Side-chain edits in a minibinder designed against a TlpA family protein disulfide reductase

Target, from Flavobacteriaceae: MKNLFLITFLITSLNCFSQTEYYSTNEKNRLTKTELDEKIAETKAKFEKLMKKEMFVGIKIKNTENKIDSIIHFISFDIKDSNTAKGPLSDYIGKQLPEMILTDLNGKKISMKELNGKPTLINFWFTACAPCIDEMPVLNKIYDRYKDDYNFIAVTYEPKDKVEKFLKKHSYKFLHIVDAKKLTDELELKAYPVNLFLDKNGIVKFSENGIPYIKDETGKTEMGDGKEFVEKLENLK

Starting binder, 83 residues: SAEDDLDEILDKIRDMKKKIKEAEKKIEKADDEEDKDYWGTRLPQLRQQLYGYILEFFELAEELDDEAREKFEDKLYRVFYPR

Predicted structure:
Amino acid sequence: MKNLFLITFLITSLNCFSQTEYYSTNEKNRLTKTELDEKIAETKAKFEKLMKKEMFVGIKIKNTENKIDSIIHFISFDIKDSNTAKGPLSDYIGKQLPEMILTDLNGKKISMKELNGKPTLINFWFTACAPCIDEMPVLNKIYDRYKDDYNFIAVTYEPKDKVEKFLKKHSYKFLHIVDAKKLTDELELKAYPVNLFLDKNGIVKFSENGIPYIKDETGKTEMGDGKEFVEKLENLK
Amino acid sequence: SAEDDLDEILDKIRDMKKKIKEAEKKIEKADDEEDKDYWGTRLPQLRQQLYGYILEFFELAEELDDEAREKFEDKLYRVFYPR
Repeated sequence: MKNLFLITFLITSLNCFSQTEYYSTNEKNRLTKTELDEKIAETKAKFEKLMKKEMFVGIKIKNTENKIDSIIHFISFDIKDSNTAKGPLSDYIGKQLPEMILTDLNGKKISMKELNGKPTLINFWFTACAPCIDEMPVLNKIYDRYKDDYNFIAVTYEPKDKVEKFLKKHSYKFLHIVDAKKLTDELELKAYPVNLFLDKNGIVKFSENGIPYIKDETGKTEMGDGKEFVEKLENLK
Repeated sequence: SAEDDLDEILDKIRDMKKKIKEAEKKIEKADDEEDKDYWGTRLPQLRQQLYGYILEFFELAEELDDEAREKFEDKLYRVFYPR
């Protein structure tokens, strides 16, 4: 990362031309950073007037085009309630999870300490959770790529028999922990999925809801490819 | 037209408000954890959809002159706060 930044800076300096950064909200406009910040503030004010509560307005970069004299970021706005903008279980970042004995589908007892030595992705889910189901094919691909160097654990409060019935119809390759209501109650989980990224010492480094959805060229929403999760896993090495 | 499109978006916003109110009632009345988690998971998704339609409305309304834009923004306000 430092080397890429230094290379970009040196290239810009040597050419005697700097690339001006622009942001496009509608494919047609070209906003400076200052103009973008004004648009964000205006949008935030409109939402807060309408919703009568504090709102978060951020951006998501859809695509970046590199031109000779300019960089253009094509963006969309990301609108959220302020109380949810930090993500799930944010108070656990930098901490260990409560120590508990977990039970897999075979009845084997597993302690949280047994996860140490490898980074871990913990996915909290339940069988009626549509967004949990939507991400499983992408999670399986990530599992197949990283299974030798990472722990992958799927945790639900649901009993063994319900999970086994579900798995007859849905492929989900993670190690399955069942009957985990004590853990999900301690974490006070209310919405799913929740994905926790633990380092090799069992410390939570990242937390996310699900793999981000994307819109295709026709405007249809579909499951993203999980690159954000891959980046987080690589960061845990 | 932009005005016809804005009226269509208002209909979508009204529909989303109804779905959100129904989901809130489902969470309040839920007797077991599966129903609470199902609707607790669903409700944020519905809110995100609502915010998407409101954003689309604001963006399209900027294509109107000031008088028409104020008229439609008042129509949107009245969806949330009937007089």

The site includes a hydrophobic patch around target Phe47, Leu50 and Met51, bordered by lysines, and a loop region around target Phe126, Tyr157 and Tyr192. The binder's second helix spans both, while its third helix and tail lie beside the patch. All structures and binding changes come from computational prediction, with none measured in the laboratory. Each trial edits the best binder so far, called the parent sequence.

The first trial changes Tyr38 to Phe in the second helix, where the tyrosine grazes target Phe126 and Ala128. The variant is predicted to engage the target as strongly as the parent sequence, which is retained. Phenylalanine makes the same glancing contacts, suggesting that the hydroxyl adds little.

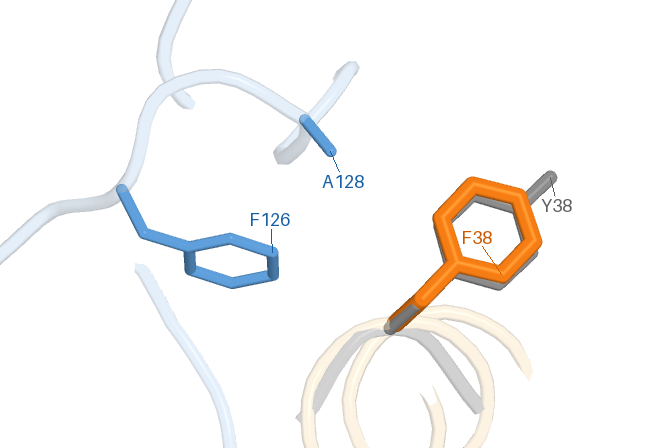
Binder Tyr38 to Phe near target Phe126 and Ala128, with the old side chain gray, the new one orange and target residues blue. Only one of the repeated predictions is pictured each time, with dashes for its possible hydrogen bonds; the text counts only contacts that most of the models share.

Leu55 to Asn replaces a second-helix residue resting against target Phe47 and Phe77. Given this edit, the variant is expected to equal the parent sequence in binding, and it is set aside. Asparagine keeps target Phe47 and exchanges Phe77 for Ile79, so a polar group seems tolerable here.

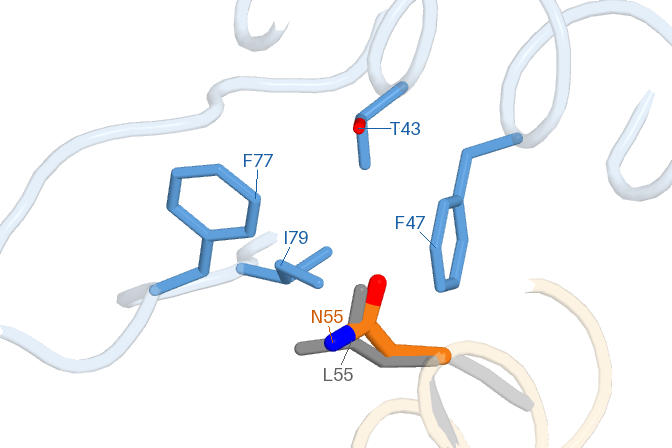
Binder Leu55 to Asn with target Phe47, Phe77 and Ile79.

Phe58 to Leu alters a second-helix ring lying against target Lys46 and Phe47. With leucine in place, predicted binding stays level, and the parent sequence stands. Both contacts persist, although binder Glu62 loses its salt bridge to target Lys46. An aliphatic side chain apparently suffices.

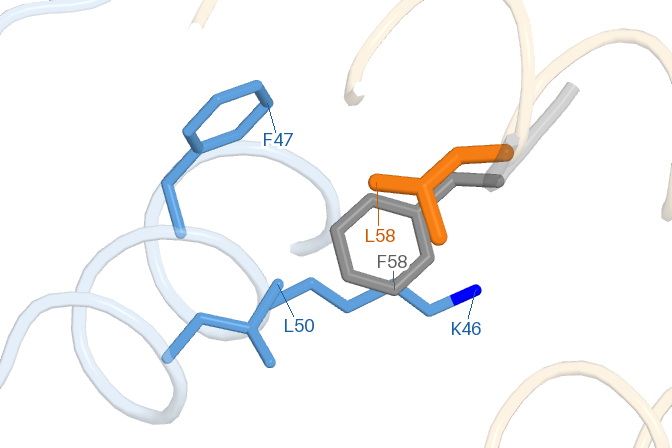
Binder Phe58 to Leu with target Lys46, Phe47 and Leu50.

Gln45 to Glu and Gln48 to Glu are made together in the second helix. Gln45 brushes target Pro131, and Gln48 hydrogen-bonds to the backbone of target Ile79. The variant binds about as strongly as the parent sequence in the model and is not kept. Glu45 still brushes the proline, while Glu48 loses the bond and only skims target Lys80. Neither new charge finds a salt bridge, which may explain the lack of gain.

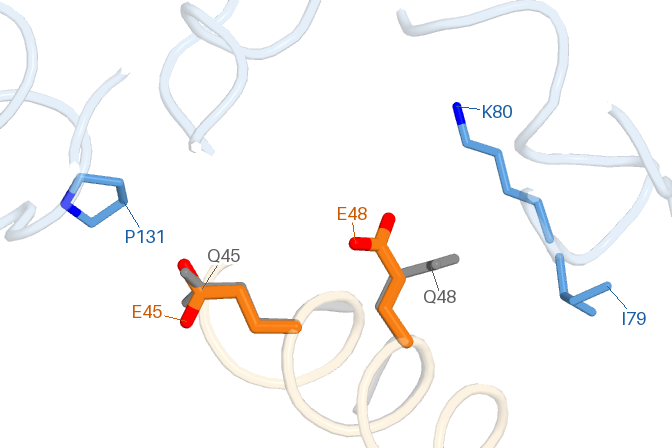
Binder Gln45 to Glu and Gln48 to Glu with target Ile79, Lys80 and Pro131.

Thr41 to Met replaces a second-helix residue that contacts target Pro131 and hydrogen-bonds to the backbone of target Tyr192. The variant is expected to match the parent sequence, which is retained. Methionine keeps only the proline contact, suggesting that the bond is dispensable.

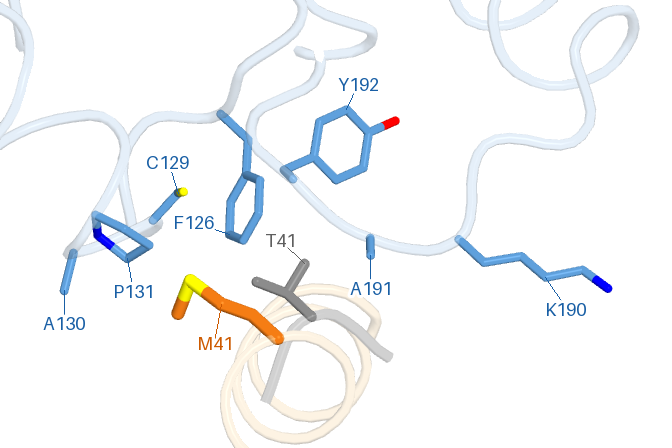
Binder Thr41 to Met with target Phe126, Pro131 and Tyr192.

Thr41 to Tyr puts a ring at the same position beside target Pro131 and Tyr192. Predicted binding stays level, and threonine remains. Tyrosine finds no stable partner, binder Glu33 moves away from target Lys181 and Asp185, and binder Glu34 leaves target Ala128. The contacts do not explain why these losses are tolerated.

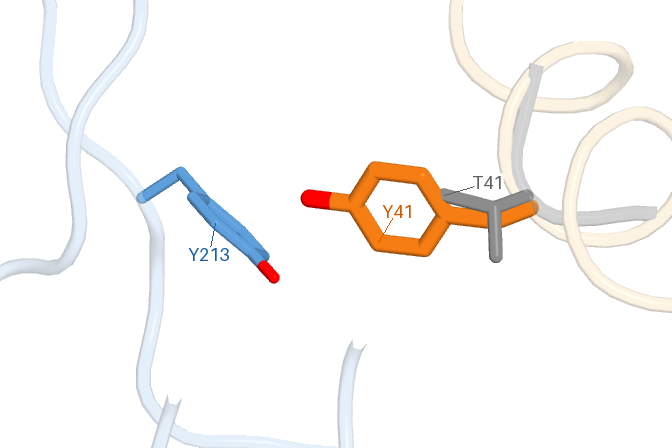
Binder Thr41 to Tyr near target Tyr213, with the old binder laid onto the new pose.

The next trial combines Tyr51 to Phe with Phe58 to Pro. Tyr51, in the second helix, nestles among target Phe47, Met51, Met55, Ile79, Lys80 and Asp81 and hydrogen-bonds to target Lys53 and Asp81; Phe58 covers target Lys46 and Phe47. The variant is predicted to bind less strongly than the parent sequence and is dropped. Phe51 keeps only the hydrophobic partners, Pro58 scarcely reaches target Lys46, and binder Glu62 loses its bridge to that lysine. Lost hydrogen bonds, reduced packing or helix distortion by proline could each be responsible.

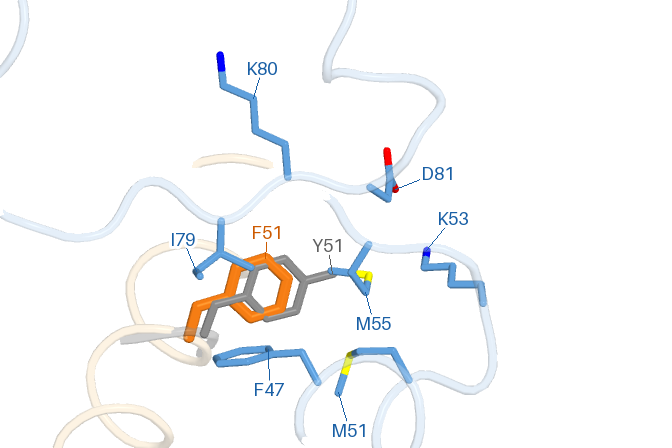
Binder Tyr51 to Phe with target Phe47, Met51, Lys53 and Asp81.

Tyr38 to Leu accompanies Glu62 to Asn. Tyr38 skims target Phe126 and Ala128, while Glu62, late in the second helix, forms salt bridges with target Lys39 and Lys46 near the like-charged target Glu42. The variant is expected to equal the parent sequence and is set aside. Leu38 remains peripheral, and Asn62 hydrogen-bonds to target Lys46. Relief of repulsion may offset the lost bridges.

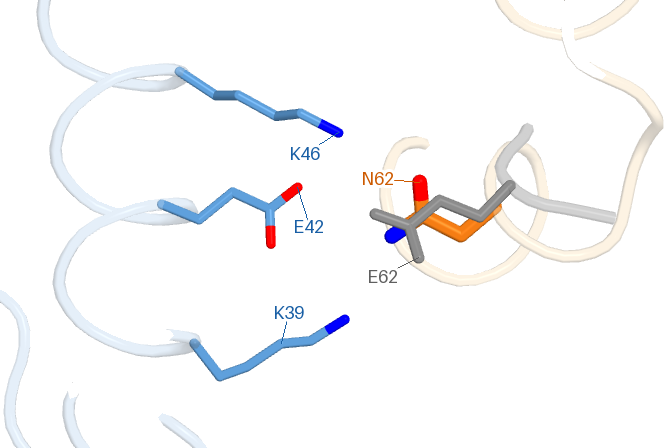
Binder Glu62 to Asn with target Lys39, Glu42 and Lys46.

Phe58 to Gln replaces the ring against target Lys46 and Phe47 with an amide. With glutamine in place, predicted binding falls sharply, and the edit is discarded. The binder cannot be placed reliably, so its new contacts are unknown. Since leucine is tolerated, the position probably needs hydrophobic bulk.

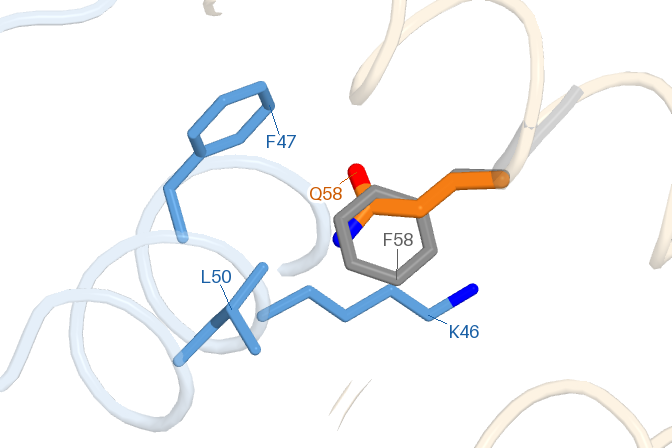
Binder Phe58 to Gln with target Lys46, Phe47 and Leu50, the variant laid onto the earlier design's pose.

Glu34 to Asp and Asp37 to Ala change neighboring turns of the second helix. Glu34 touches target Ala128 and pairs with target Lys162 near Glu158; Asp37 sits against target Phe126, Tyr157 and Tyr192, hydrogen-bonding to Tyr157. The variant is predicted to engage the target more strongly and becomes the parent sequence. Asp34 keeps the salt bridge and takes over hydrogen bonding to target Tyr157, while Ala37 retains the aromatic contacts. The pair may avoid burying a charge among rings without sacrificing the bond, but neither edit is tested alone.

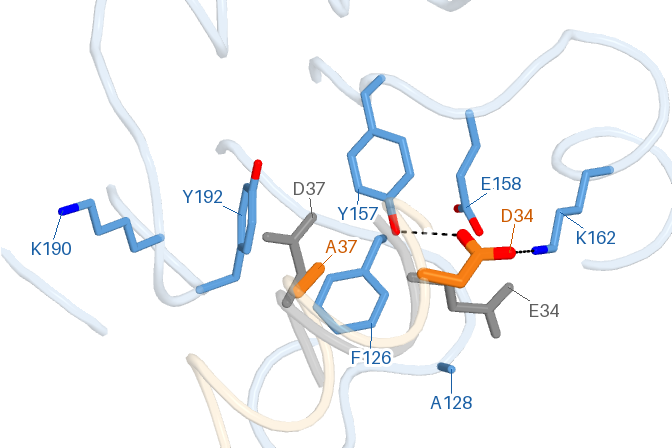
Binder Glu34 to Asp and Asp37 to Ala with target Phe126, Tyr157, Lys162 and Tyr192.

Gly40 to Glu adds a side chain where the second helix grazes target Lys190 and Ala191. Given this edit, the variant is expected to fall short of the parent sequence, so glycine stays. Glutamate lies against target Lys190 without a salt bridge, and binder Ala37 loses target Tyr192. The added bulk may hold the helix off the aromatic cluster.

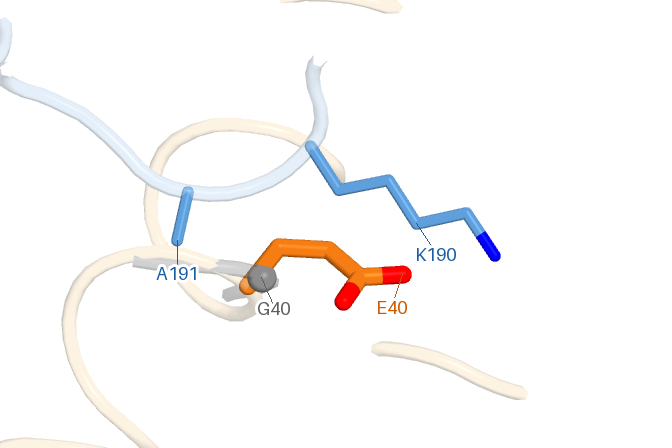
Binder Gly40 to Glu with target Lys190 and Ala191.

Leu55 to Ile is paired with Tyr81 to Phe. Leu55 contacts target Phe47 and Phe77; Tyr81, in the tail, touches target Lys52 and hydrogen-bonds to the backbone of target Leu50. Predicted binding stays level, and neither edit is kept. Ile55 additionally reaches target Ile79, Phe81 trades the bond for packing against target Leu50, and binder Tyr51 loses its bond to target Lys53. Gains and losses may cancel.

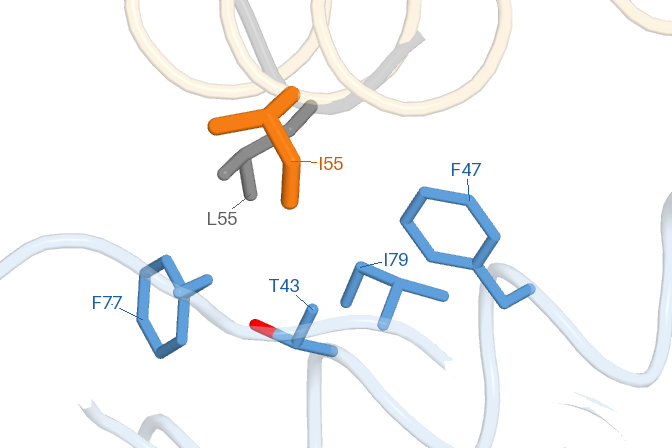
Binder Leu55 to Ile with target Phe47, Phe77 and Ile79.

Pro44 to Ala changes a residue midway along the second helix that just reaches target Ala191. The variant is predicted to bind more strongly and becomes the parent sequence. Alanine's own contact is equally slight, but binder Glu33 now packs against target Lys181 and binder Thr41 against target Phe126, although binder Tyr51 loses its bond to target Lys53. Alanine restores a backbone hydrogen-bond donor, so a more regular helix may seat its neighbors better.

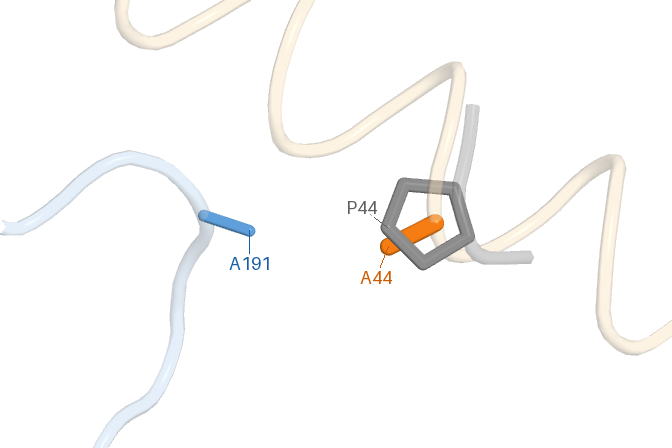
Binder Pro44 to Ala with target Ala191.

Phe58 to Tyr is combined with Phe80 to Met. Phe58 meets target Lys46 and Phe47, and Phe80, in the third helix, rests on target Leu50 and Met51. The variant is expected to equal the parent sequence, which stands. Both replacements keep these contacts, while binder Glu62 and Glu73 lose their bridges to target Lys46. Preserved packing seems to matter more than those bridges.

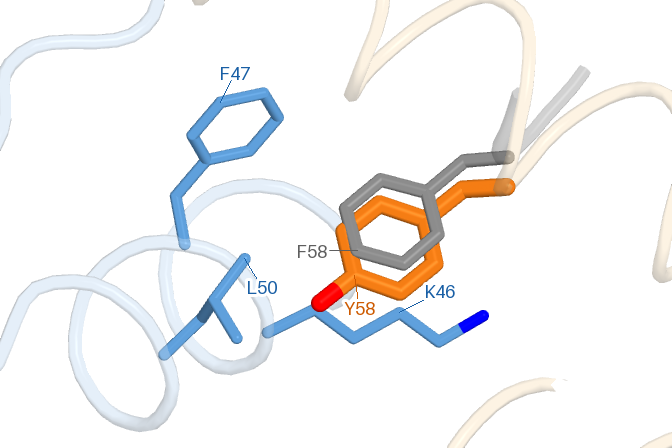
Binder Phe58 to Tyr with target Lys46, Phe47 and Leu50.

Phe80 to Met is then made alone, over target Leu50 and Met51. Predicted binding stays level, and phenylalanine remains. Methionine covers the same residues, so a ring appears unnecessary. Binder Glu73 again loses target Lys46, while binder Glu56 pairs with target Lys215 and binder Tyr77 touches target Lys52.

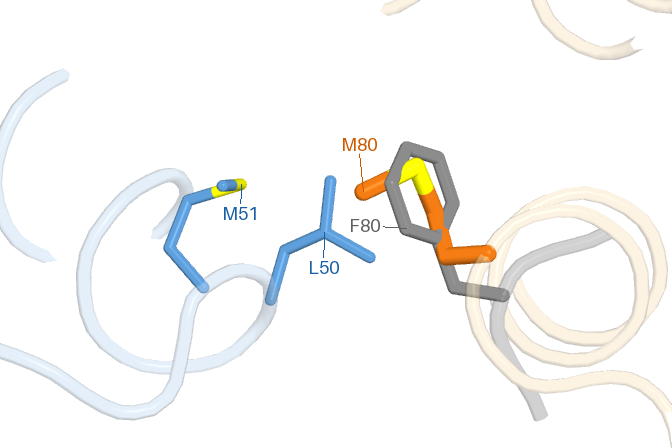
Binder Phe80 to Met with target Leu50 and Met51.

Glu33 to Gln is tried with Phe80 to Met. Glu33, early in the second helix, contacts target Tyr157 and pairs with target Lys181 near Asp185; Phe80 covers target Leu50 and Met51. The variant binds as strongly as the parent sequence in the model and is not kept. Met80 packs as before, and Gln33 retains only target Tyr157. Removing the charge sheds both attraction and repulsion, which may balance.

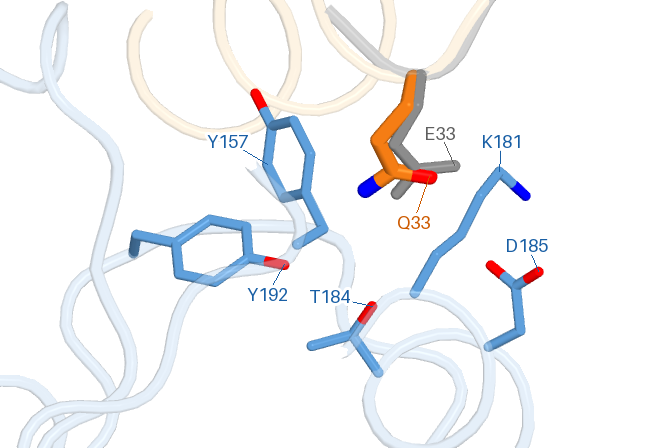
Binder Glu33 to Gln with target Tyr157, Lys181 and Asp185.

Asp34 to Leu accompanies Tyr38 to Arg. Asp34 bonds to target Tyr157 and Lys162, while Tyr38 brushes target Phe126 and Ala128. The variant is expected to fall far short of the parent sequence and is discarded. Leu34 merely leans on target Tyr157 and Arg38 on target Phe126, contacts that binder Glu33 and Thr41 respectively lose. The missing polar bonds or a charge against the ring could be responsible; the edits are not separated.

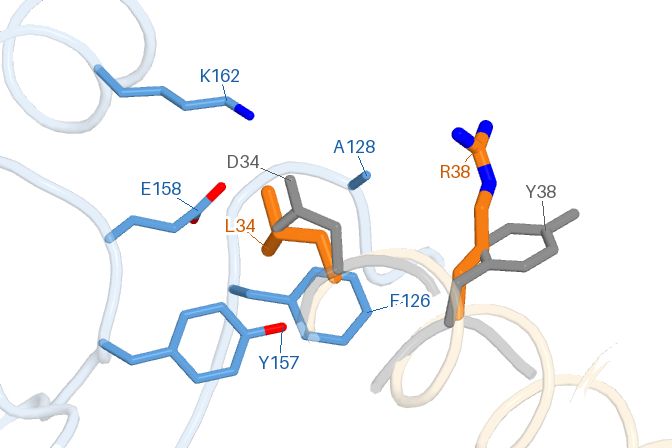
Binder Asp34 to Leu and Tyr38 to Arg with target Phe126, Tyr157 and Lys162.

Glu33 to His is paired with Tyr81 to His. Glu33 contacts target Tyr157 and bridges to target Lys181; Tyr81 touches target Lys52 and bonds to the backbone of target Leu50. With both histidines in place, predicted binding stays level, and the parent sequence stands. His33 preserves the packing without the bridge, and His81 reproduces the tyrosine's contacts, suggesting that neither original side chain is essential.

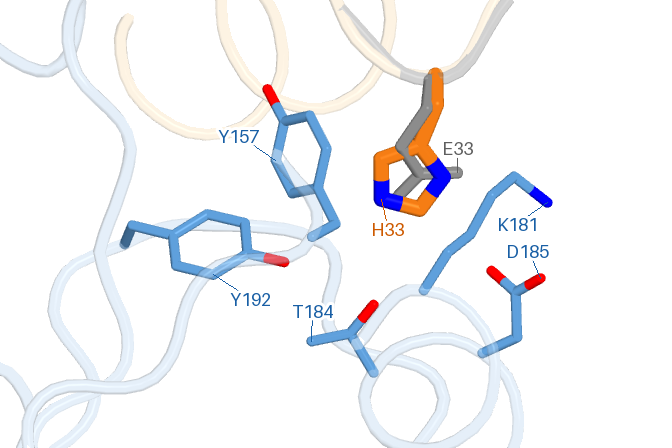
Binder Glu33 to His with target Tyr157, Lys181 and Asp185.

The best design carries Glu34 to Asp, Asp37 to Ala and Pro44 to Ala. Its interface is modelled with confidence, and its predicted binding is far better than that of the starting binder.

Final binder: SAEDDLDEILDKIRDMKKKIKEAEKKIEKADDEDDKAYWGTRLAQLRQQLYGYILEFFELAEELDDEAREKFEDKLYRVFYPR

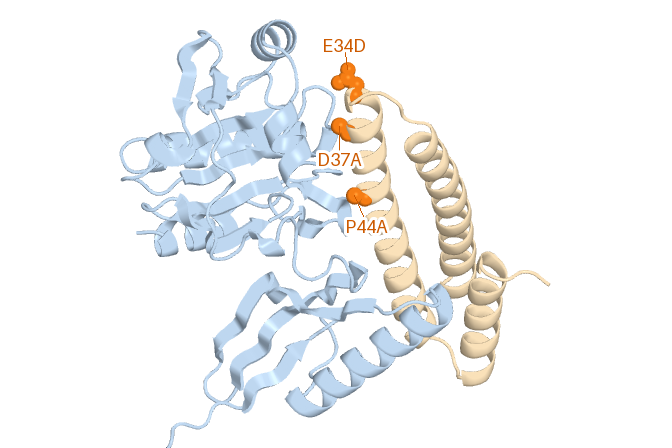
The final complex, with the target pale blue, the binder pale orange and side chains that differ from the start as orange spheres.

Against this target, the predictions favor a continuous helix joining the two regions, with alanine rather than proline at binder position 44. At the loops, they favor the pairing of binder Asp34, bonded to target Tyr157 and Lys162, with a small nonpolar residue at position 37 against the aromatic cluster. Glycine at position 40 appears to allow close approach. At the hydrophobic patch, position 58 needs a sizable hydrophobic or aromatic side chain, such as Phe, Leu or Tyr, and position 80 accepts Phe or Met. Binder Tyr51 is extensively packed, although its contribution is not isolated, and binder Ile54 and Leu76 also cover the patch but are untested. Positions 33, 41, 45, 48, 55, 62 and 81 tolerate the replacements tried, even when polar bonds are lost. The predictions disfavor glutamine at 58, glutamate at 40, and the combinations of Phe51 with Pro58 and Leu34 with Arg38.